# Substitutions in a minibinder against Paramecium glutathione peroxidase

The target was a glutathione peroxidase from Paramecium, or possibly one domain of it.

Target sequence: MGNSGIRKLWFLDSPVETPFKSIHEINVIDINKSEESLSQYKGQKVLIVNVAIDSPELNDQLNYLKSLPYPVLLFPKCDHTFTYQQIADKLQGFKVYQKVELNGQFTHPLYKFLKRQTPQLYDEKLANGRQIKQDFCKFLISEEGQPIKYLLQNEKL

Starting minibinder, 67 residues: QSLTRKQRRVAVRLMARVFREADGELTPGEIARRAFVEFEEEMGEVDPLVFARYAAEVYERLKREAQ

Backbone model:
């Protein structure tokens, strides 16, 4: 947890700028510190999900995600409670990446792109800000690397 | 508003140290927040958004230099 004053100020984004045209141009770092290009998913749909391993919904969410016919890419939310080893253990069986920030000045480039391409996230009260406010939000990505569906925690494909 | 030259030098030093100590375990925001606590102890209060904007710039430089 950061200082509450810092958290408030860094929570407000504007605007969500990105040089990327597709997730396939974006590199990410997996939980083992290896860099990966998401171009490896060209030609297939994938699901990108922000996860919270301290959530009471975790097991139900993971069971649901295992049932889906898409590769599922898990991005743990930023927190201080768990080591990467603890995160990896809790998310065993999935493709897991390093922790990301979803909002604020330090939003991960992947999430800047996803938010930029997702009009449902626009909130006029945030001066062009787009925020992901729930754990287990899901972005279904087209074979061409574009977000085509956005789901909240309790929504299903 | 931007940071003064002295403030920028201190910010770079603190960010670089926290970046190295993190050894890939912290997000850019976690690094910046830790550096900010020490920055204010050393330099006095500053607008957190002004610091954060510069810290983001410093992080990208540190990441590039580390490859």
């Amino acid at each position: 947890m950061g200082n509450s004053g810092i958290r408030k100020l860094w929570f407000l984004d504007s605007p969500v700028e990105t040089p990327f045209k597709s997730i396939h141009e974006i590199n990410v770092i997996d939980i083992n510190k290896s860099e990966e290009s998401l171009s490896q998913y060209k030609g297939q749909k994938v699901l990108i999900v922000n996860v919270a391993i301290d959530s009471p919904e975790l097991n139900d969410q993971l069971n649901y995600l295992k049932s889906l016919p898409y590769p599922v890419l898990l991005f743990p939310k930023c927190d201080h409670t768990f080591t990467y080893q603890q995160i990896a253990d809790k998310l065993q069986g999935f493709k897991v990446y390093q922790k990301v920030e979803l909002n604020g000045q330090f939003t991960h480039p992947l999430y800047k792109f996803l938010k930029r391409q997702t009009p449902q996230l626009y909130d006029e009260k945030l001066a062009n800000g787009r925020q992901i406010k729930q754990d287990f939000c899901k972005f279904l990505i087209s074979e061409e690397g574009q977000p085509i569906k956005y789901l909240l925690q309790n929504e299903k494909l | 508003q931007s940071l003064t030259r002295k403030q920028r030098r201190v910010a770079v030093r603190l960010m670089a140290r926290v970046f190295r100590e993190a050894d890939g375990e912290l997000t850019p925001g976690e690094i910046a927040r830790r550096a900010f606590v020490e920055f204010e102890e050393e330099m006095g209060e500053v607008d957190p958004l002004v610091f954060a904007r510069y810290a983001a710039e410093v992080y990208e430089r540190l990441k590039r230099e580390a490859q």

The site on the target combined nonpolar side chains, including Ile6, Leu9 and Trp10 on a helix and Phe106 on a loop, with a more polar set of loop residues: Cys78, Asp79, His80, Lys99 and Glu101. The starting binder faced it with helices 2 and 3 and the loop leading into helix 2.

All structures and changes in binding were computed, with none measured. Each design was made from the best one so far, called the template, and compared with it.

## Design 1: F36Y/K63Y

With F36Y/K63Y, the binder was predicted to hold the target more firmly. On helix 2, Phe36 had rested against the target's Ile6, and Tyr36 reached Trp10 as well. On helix 3, Lys63 had lacked a steady partner, whereas Tyr63 lay against the target's Ile29. The binder's Glu25 and Pro48 also gained contacts with the target's Thr83 and Ile6, respectively. Both tyrosines added nonpolar contact, so neither could be credited alone. This design became the template.

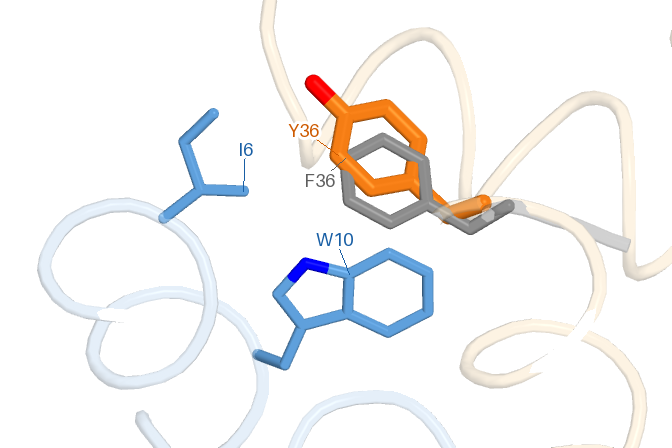
F36Y beside the target's Ile6 and Trp10, with the old side chain gray, the new one orange and target residues blue. In every panel, a dashed line is a polar contact in that particular model; the discussion ignores those that don't recur across predictions.

## Design 2: R34V

Against the template, R34V likely lost on predicted binding. Arg34, on helix 2, had hydrogen-bonded to the target's His80, which a short, nonpolar valine could not do. The binder's Glu30, Ala32 and Pro48 lost contacts too, suggesting that the arginine helped seat the wider interface.

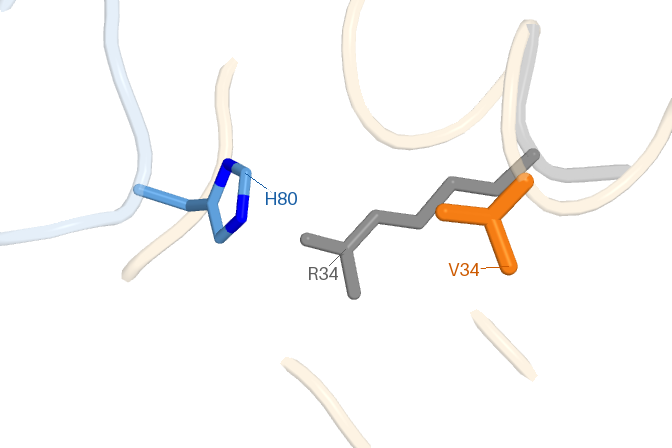
R34V with the target's His80.

## Design 3: P48L

Predicted affinity following P48L turned out far lower. Pro48, on helix 3, had touched the target's Ile6, Leu9 and Trp10, and leucine kept only Ile6 and Trp10. The longer side chain may have fitted poorly against the target's helix, although the contacts alone did not explain so large a drop.

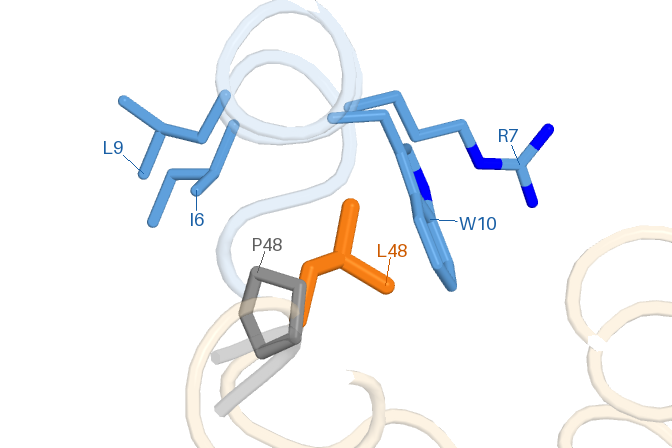
P48L with the target's Ile6, Arg7, Leu9 and Trp10.

## Design 4: R33A

The modelled grip of the R33A variant on the target loosened sharply. Arg33, on helix 2, had lain against the target's Trp10 and formed a salt bridge with its Glu101. With alanine, no reliable bound arrangement emerged, plausibly because both the positive charge and the long packing surface were gone.

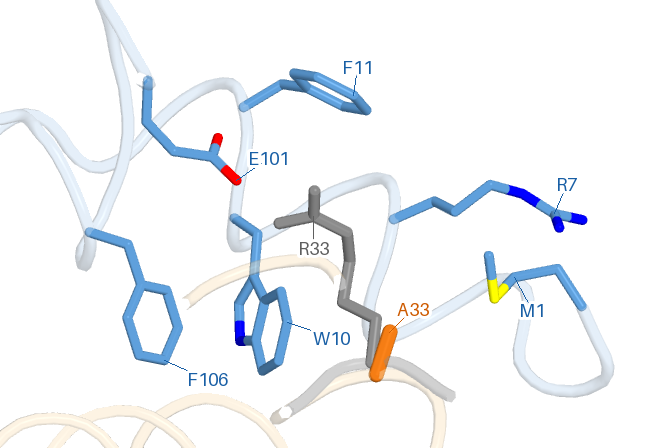
R33A amid target residues including Trp10, Phe11, Glu101 and Phe106.

## Design 5: E30D

The computed interface of E30D was likely worse than the template's. Glu30, on helix 2, had touched the target's Cys78 and His80, with a hydrogen bond to His80 and a backbone hydrogen bond to Glu101. Aspartate, one carbon shorter, kept only the His80 contacts and placed its negative charge near the target's Glu101, where repulsion probably contributed. The binder's Glu25 also lost its contacts with the target's Thr83 and Lys99.

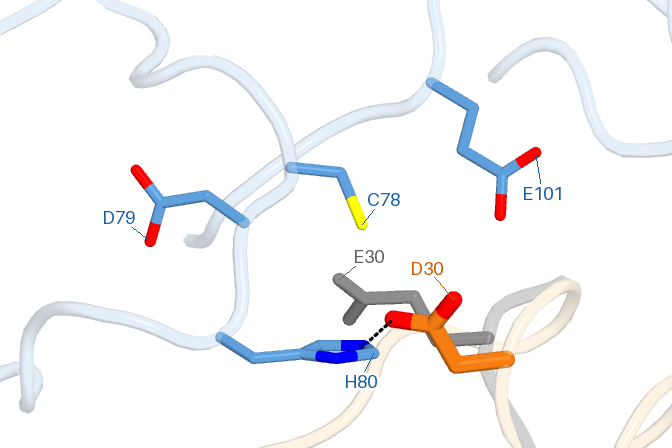
E30D with the target's Cys78, Asp79, His80 and Glu101.

## Design 6: P48V

With P48V, the binder was expected to hold the target more firmly. Of the target's Ile6, Leu9 and Trp10, all touched by proline, valine kept only Trp10, while the binder's Arg33 gained contact with the target's Phe11. Since leucine had fared badly here, a compact side chain may have let the surrounding interface settle better. P48V joined F36Y/K63Y in the template.

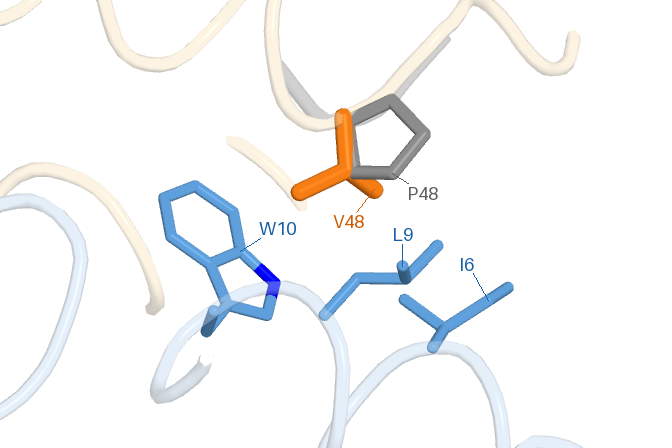
P48V with the target's Ile6, Leu9 and Trp10.

## Design 7: A32G

Against the template, A32G likely lost heavily on predicted binding. The methyl group of Ala32, on helix 2, had nestled against the target's Trp10 and Phe106, and glycine hardly reached either ring. The substitution probably left a gap in a nonpolar spot, and glycine's flexibility may also have weakened the helix.

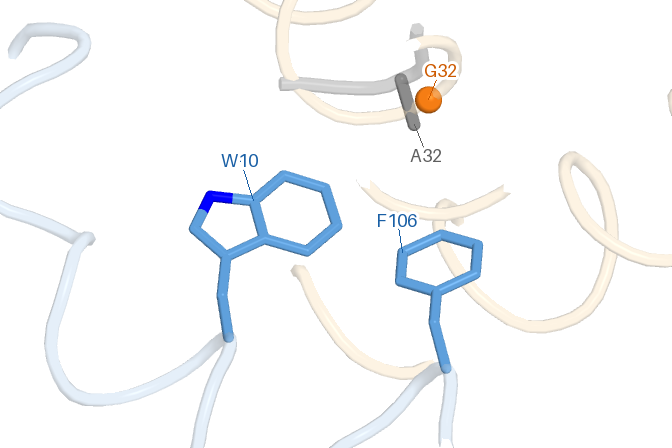
A32G with the target's Trp10 and Phe106.

## Design 8: Y36G

Computed affinity following Y36G came out much lower. The binder's Tyr36 had leaned on the target's Trp10, and the glycine variant could not be placed with confidence. Removing the ring presumably uncovered part of the tryptophan while putting a poor helix former into helix 2.

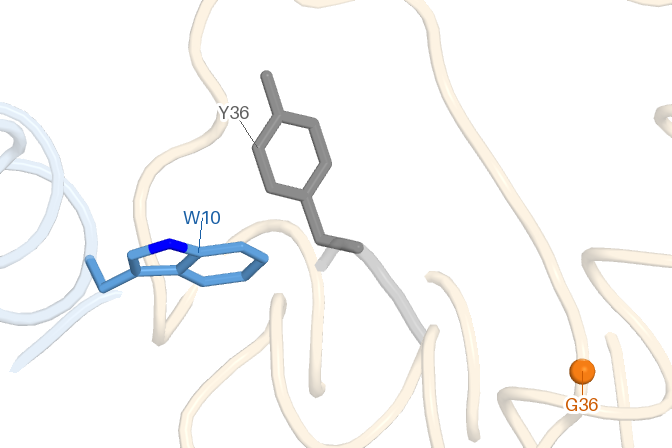
Y36G laid onto the template's pose, beside the target's Trp10.

## Design 9: R33Q

The predicted grip of the R33Q variant loosened greatly. Glutamine preserved the contact that the binder's Arg33 had made with the target's Trp10, but lost Phe11 and the salt bridge to Glu101. A new contact between the binder's Tyr36 and the target's Ile6 did not compensate. Together with R33A, this suggested that the position needed arginine's charge and reach.

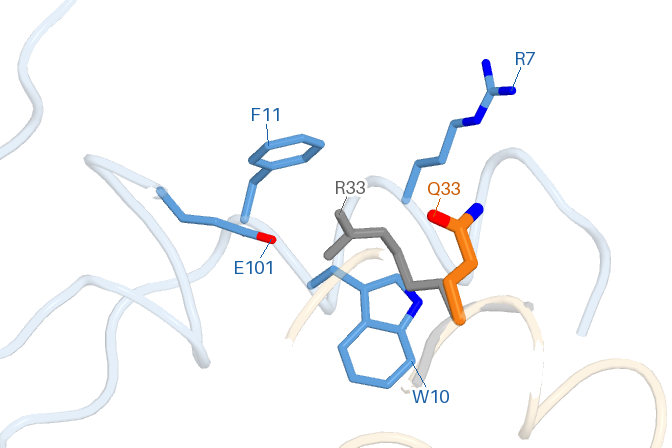
R33Q with the target's Arg7, Trp10, Phe11 and Glu101.

## Design 10: A32M/E45R

The modelled interface of A32M/E45R was likely far worse than the template's. The binder's Ala32 had fitted against the target's Trp10 and Phe106, while its loop residue Glu45 had only grazed the target's Ile6. The variant had no dependable binding pose. Crowding of the two rings by methionine was a plausible cause, but could not be separated from the charge reversal.

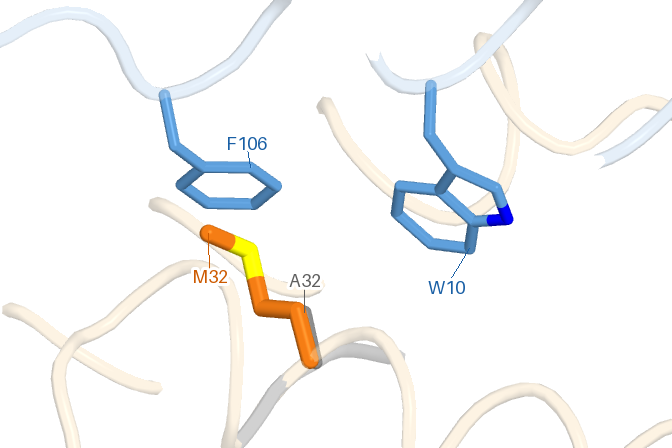
A32M laid onto the template's pose, beside the target's Trp10 and Phe106.

## Design 11: A55I

With A55I, the binder was predicted to hold the target much less firmly. Ala55, on helix 3, had just brushed the target's Phe106, and isoleucine made no lasting target contact. That small difference did not explain the result. The bulky, branched side chain might have disturbed the binder's own helix packing.

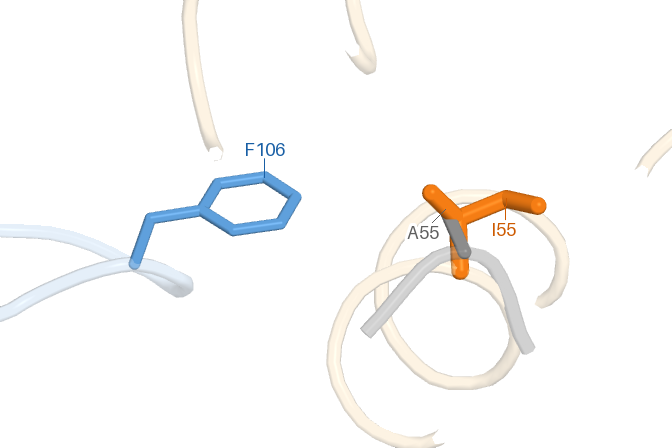
A55I with the target's Phe106.

## Design 12: G29V

Against the template, G29V likely lost by a wide margin on computed binding. Gly29, early in helix 2, had made a backbone hydrogen bond to the target's Glu101. With valine, the binder's placement became uncertain. Having no side chain probably allowed the backbone a close approach that valine obstructed.

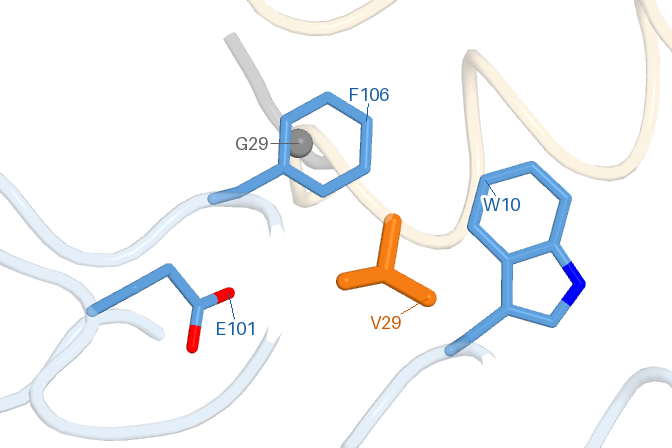
G29V with the target's Trp10, Glu101 and Phe106.

## Design 13: A52Y

Expected affinity following A52Y turned out far lower. Ala52, on helix 3, had sat among the target's Trp10, Gln105 and Phe106, and no convincing complex was predicted with tyrosine. Alanine apparently filled the available space, leaving no room for a ring even beside aromatic neighbors.

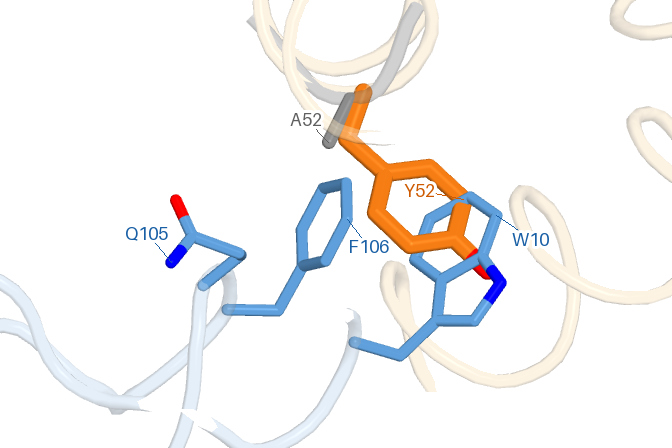
A52Y laid onto the template's pose, with the target's Trp10, Gln105 and Phe106.

## Design 14: E30Q

The modelled grip of the E30Q variant neither tightened nor loosened appreciably. Like Glu30, the binder's Gln30 touched the target's Cys78 and made the backbone hydrogen bond to Glu101. It added a hydrogen bond to the backbone of the target's Asp79, while the binder's Glu25 lost its packing against the target's Tyr84. Set beside E30D, this suggested that length mattered more here than negative charge. The template kept Glu30.

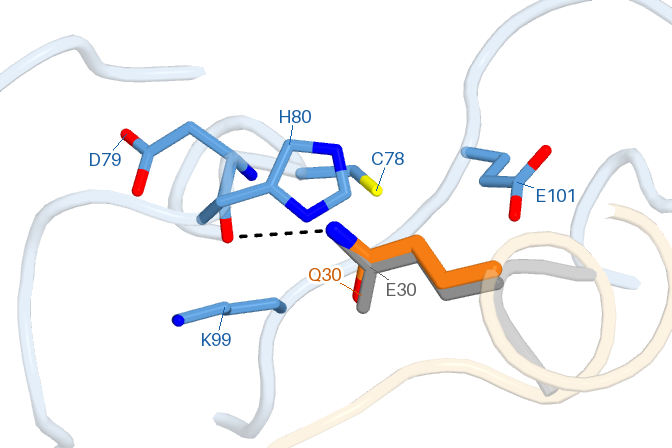
E30Q with the target's Cys78, Asp79, His80, Lys99 and Glu101.

## Design 15: E30D/V48F

The predicted interface of E30D/V48F was likely much worse than the template's. The binder's Glu30 had met the target's Cys78 and Glu101, and its Val48 the target's Trp10, but the variant found no trustworthy pose. Aspartate had already been unfavorable alone, and phenylalanine, like leucine, may have been too large for position 48. Both could have contributed.

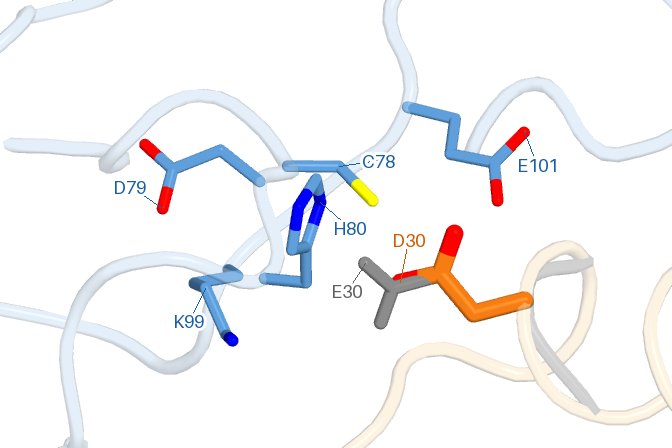
E30D laid onto the template's pose, near the target's Cys78, Asp79, His80, Lys99 and Glu101.

## Design 16: F51V/A55V

With F51V/A55V, the binder was expected to hold the target far less firmly. On helix 3, Phe51 had pressed against the target's Trp10, and Ala55 had lain at the fringe of the target's Phe106. How the variant would sit remained unresolved. It lacked an aromatic partner for the tryptophan and, like A55I, carried a branched residue at position 55, so either change might have been responsible.

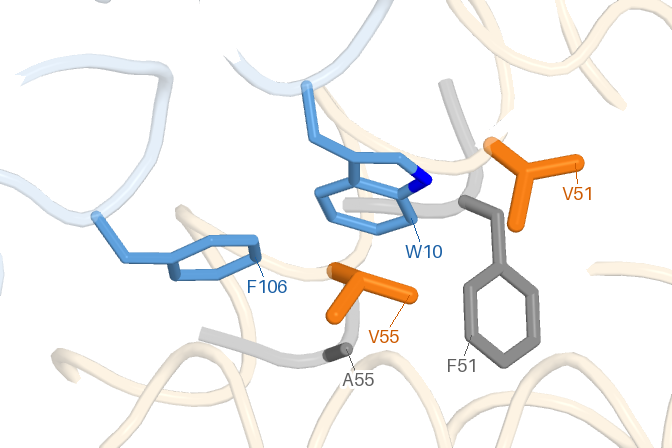
F51V/A55V with the target's Trp10 and Phe106.

## Design 17: P28I/E30Y

Against the template, P28I/E30Y likely lost on predicted binding. On helix 2, Ile28 retained proline's contact with the target's Phe106. Tyr30 kept glutamate's contacts and added the target's Asp79 and His80, the latter also touched by the binder's Leu26. These extra contacts left the decline unexplained. Proline often suits the start of a helix, but neither substitution was tested alone.

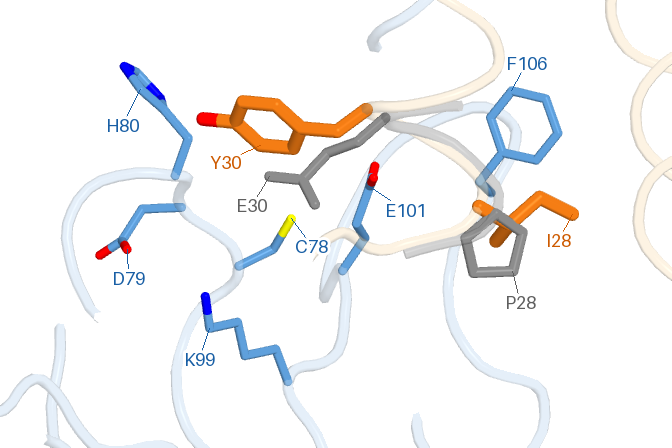
P28I/E30Y among target residues including Cys78, Asp79, His80, Glu101 and Phe106.

## Design 18: Y36H

Predicted affinity following Y36H turned out higher. The binder's His36 lay against the target's Trp10, as tyrosine had. Its Thr27 and Val48 gained packing against the target's Glu101 and Leu9, respectively, while its Ala52 lost the target's Phe106. A smaller ring may have allowed a better overall fit while preserving the surface that glycine had lacked. Y36H was carried into the template.

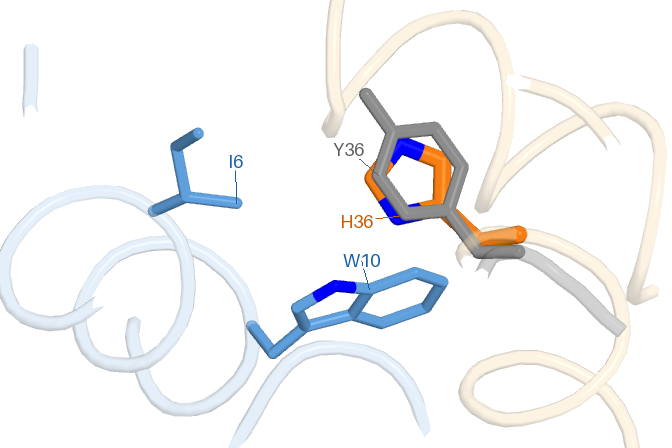
Y36H with the target's Ile6 and Trp10.

## Design 19: T27I

The computed grip of the T27I variant loosened sharply. Thr27, in the loop before helix 2, had touched the target's Cys78, Lys99 and Glu101 and hydrogen-bonded to Glu101. Isoleucine kept the packing but lost that bond, and the backbone hydrogen bond from the binder's Glu30 to the same glutamate also disappeared. The threonine hydroxyl therefore seemed important for seating the start of the helix against this acidic residue.

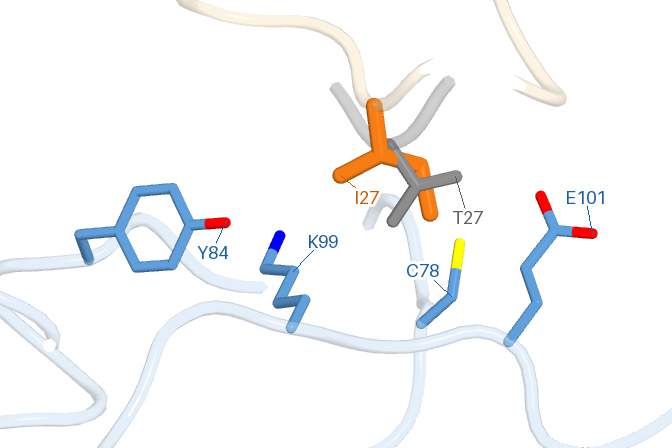
T27I with the target's Cys78, Tyr84, Lys99 and Glu101.

## The final design: F36H/P48V/K63Y

Design 18 was the best overall. It was predicted to bind far better than the starting minibinder, and its interface was modelled with confidence.

Final sequence: QSLTRKQRRVAVRLMARVFREADGELTPGEIARRAHVEFEEEMGEVDVLVFARYAAEVYERLYREAQ

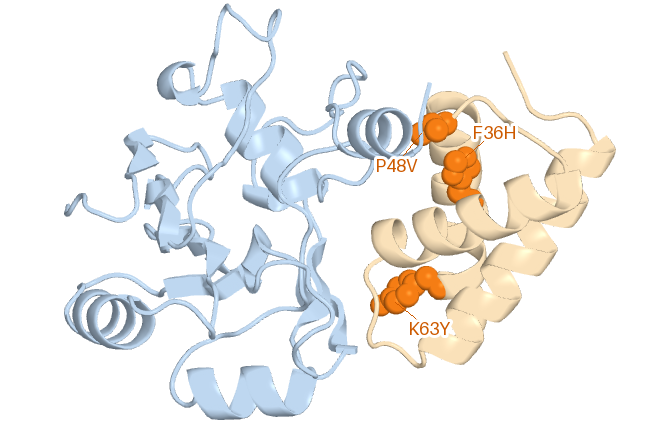
The whole final complex, with the target pale blue, the binder pale orange and the side chains that differ from the start as orange spheres.

## What this target wants from a binder

The predictions favored a binder organized around the target's Glu101 and its aromatic pair, Trp10 and Phe106. The glutamate was best served by a hydroxyl at binder position 27, glycine at 29 and arginine at 33, with backbone hydrogen bonds from positions 29 and 30. Glutamate and glutamine suited position 30 about equally, and Arg34, which had reached the target's His80, was preferred to valine.

Against the target's rings, the predictions favored alanine at binder positions 32 and 52, compact valine at 48 and a ring at 36, where histidine did best of those tried. Alanine was also preferred at 55. The binder's Pro28, Phe51 and Tyr63 supplied further packing, though their separate contributions were not isolated.

The changes to avoid were added bulk at binder positions 29, 52 and 55, and possibly 32, along with large side chains at 48, glycine at 32 or 36, and aspartate at 30. Removing a side-chain hydrogen bond or salt bridge to the target's Glu101 was consistently predicted to be costly, even when the nearby packing survived.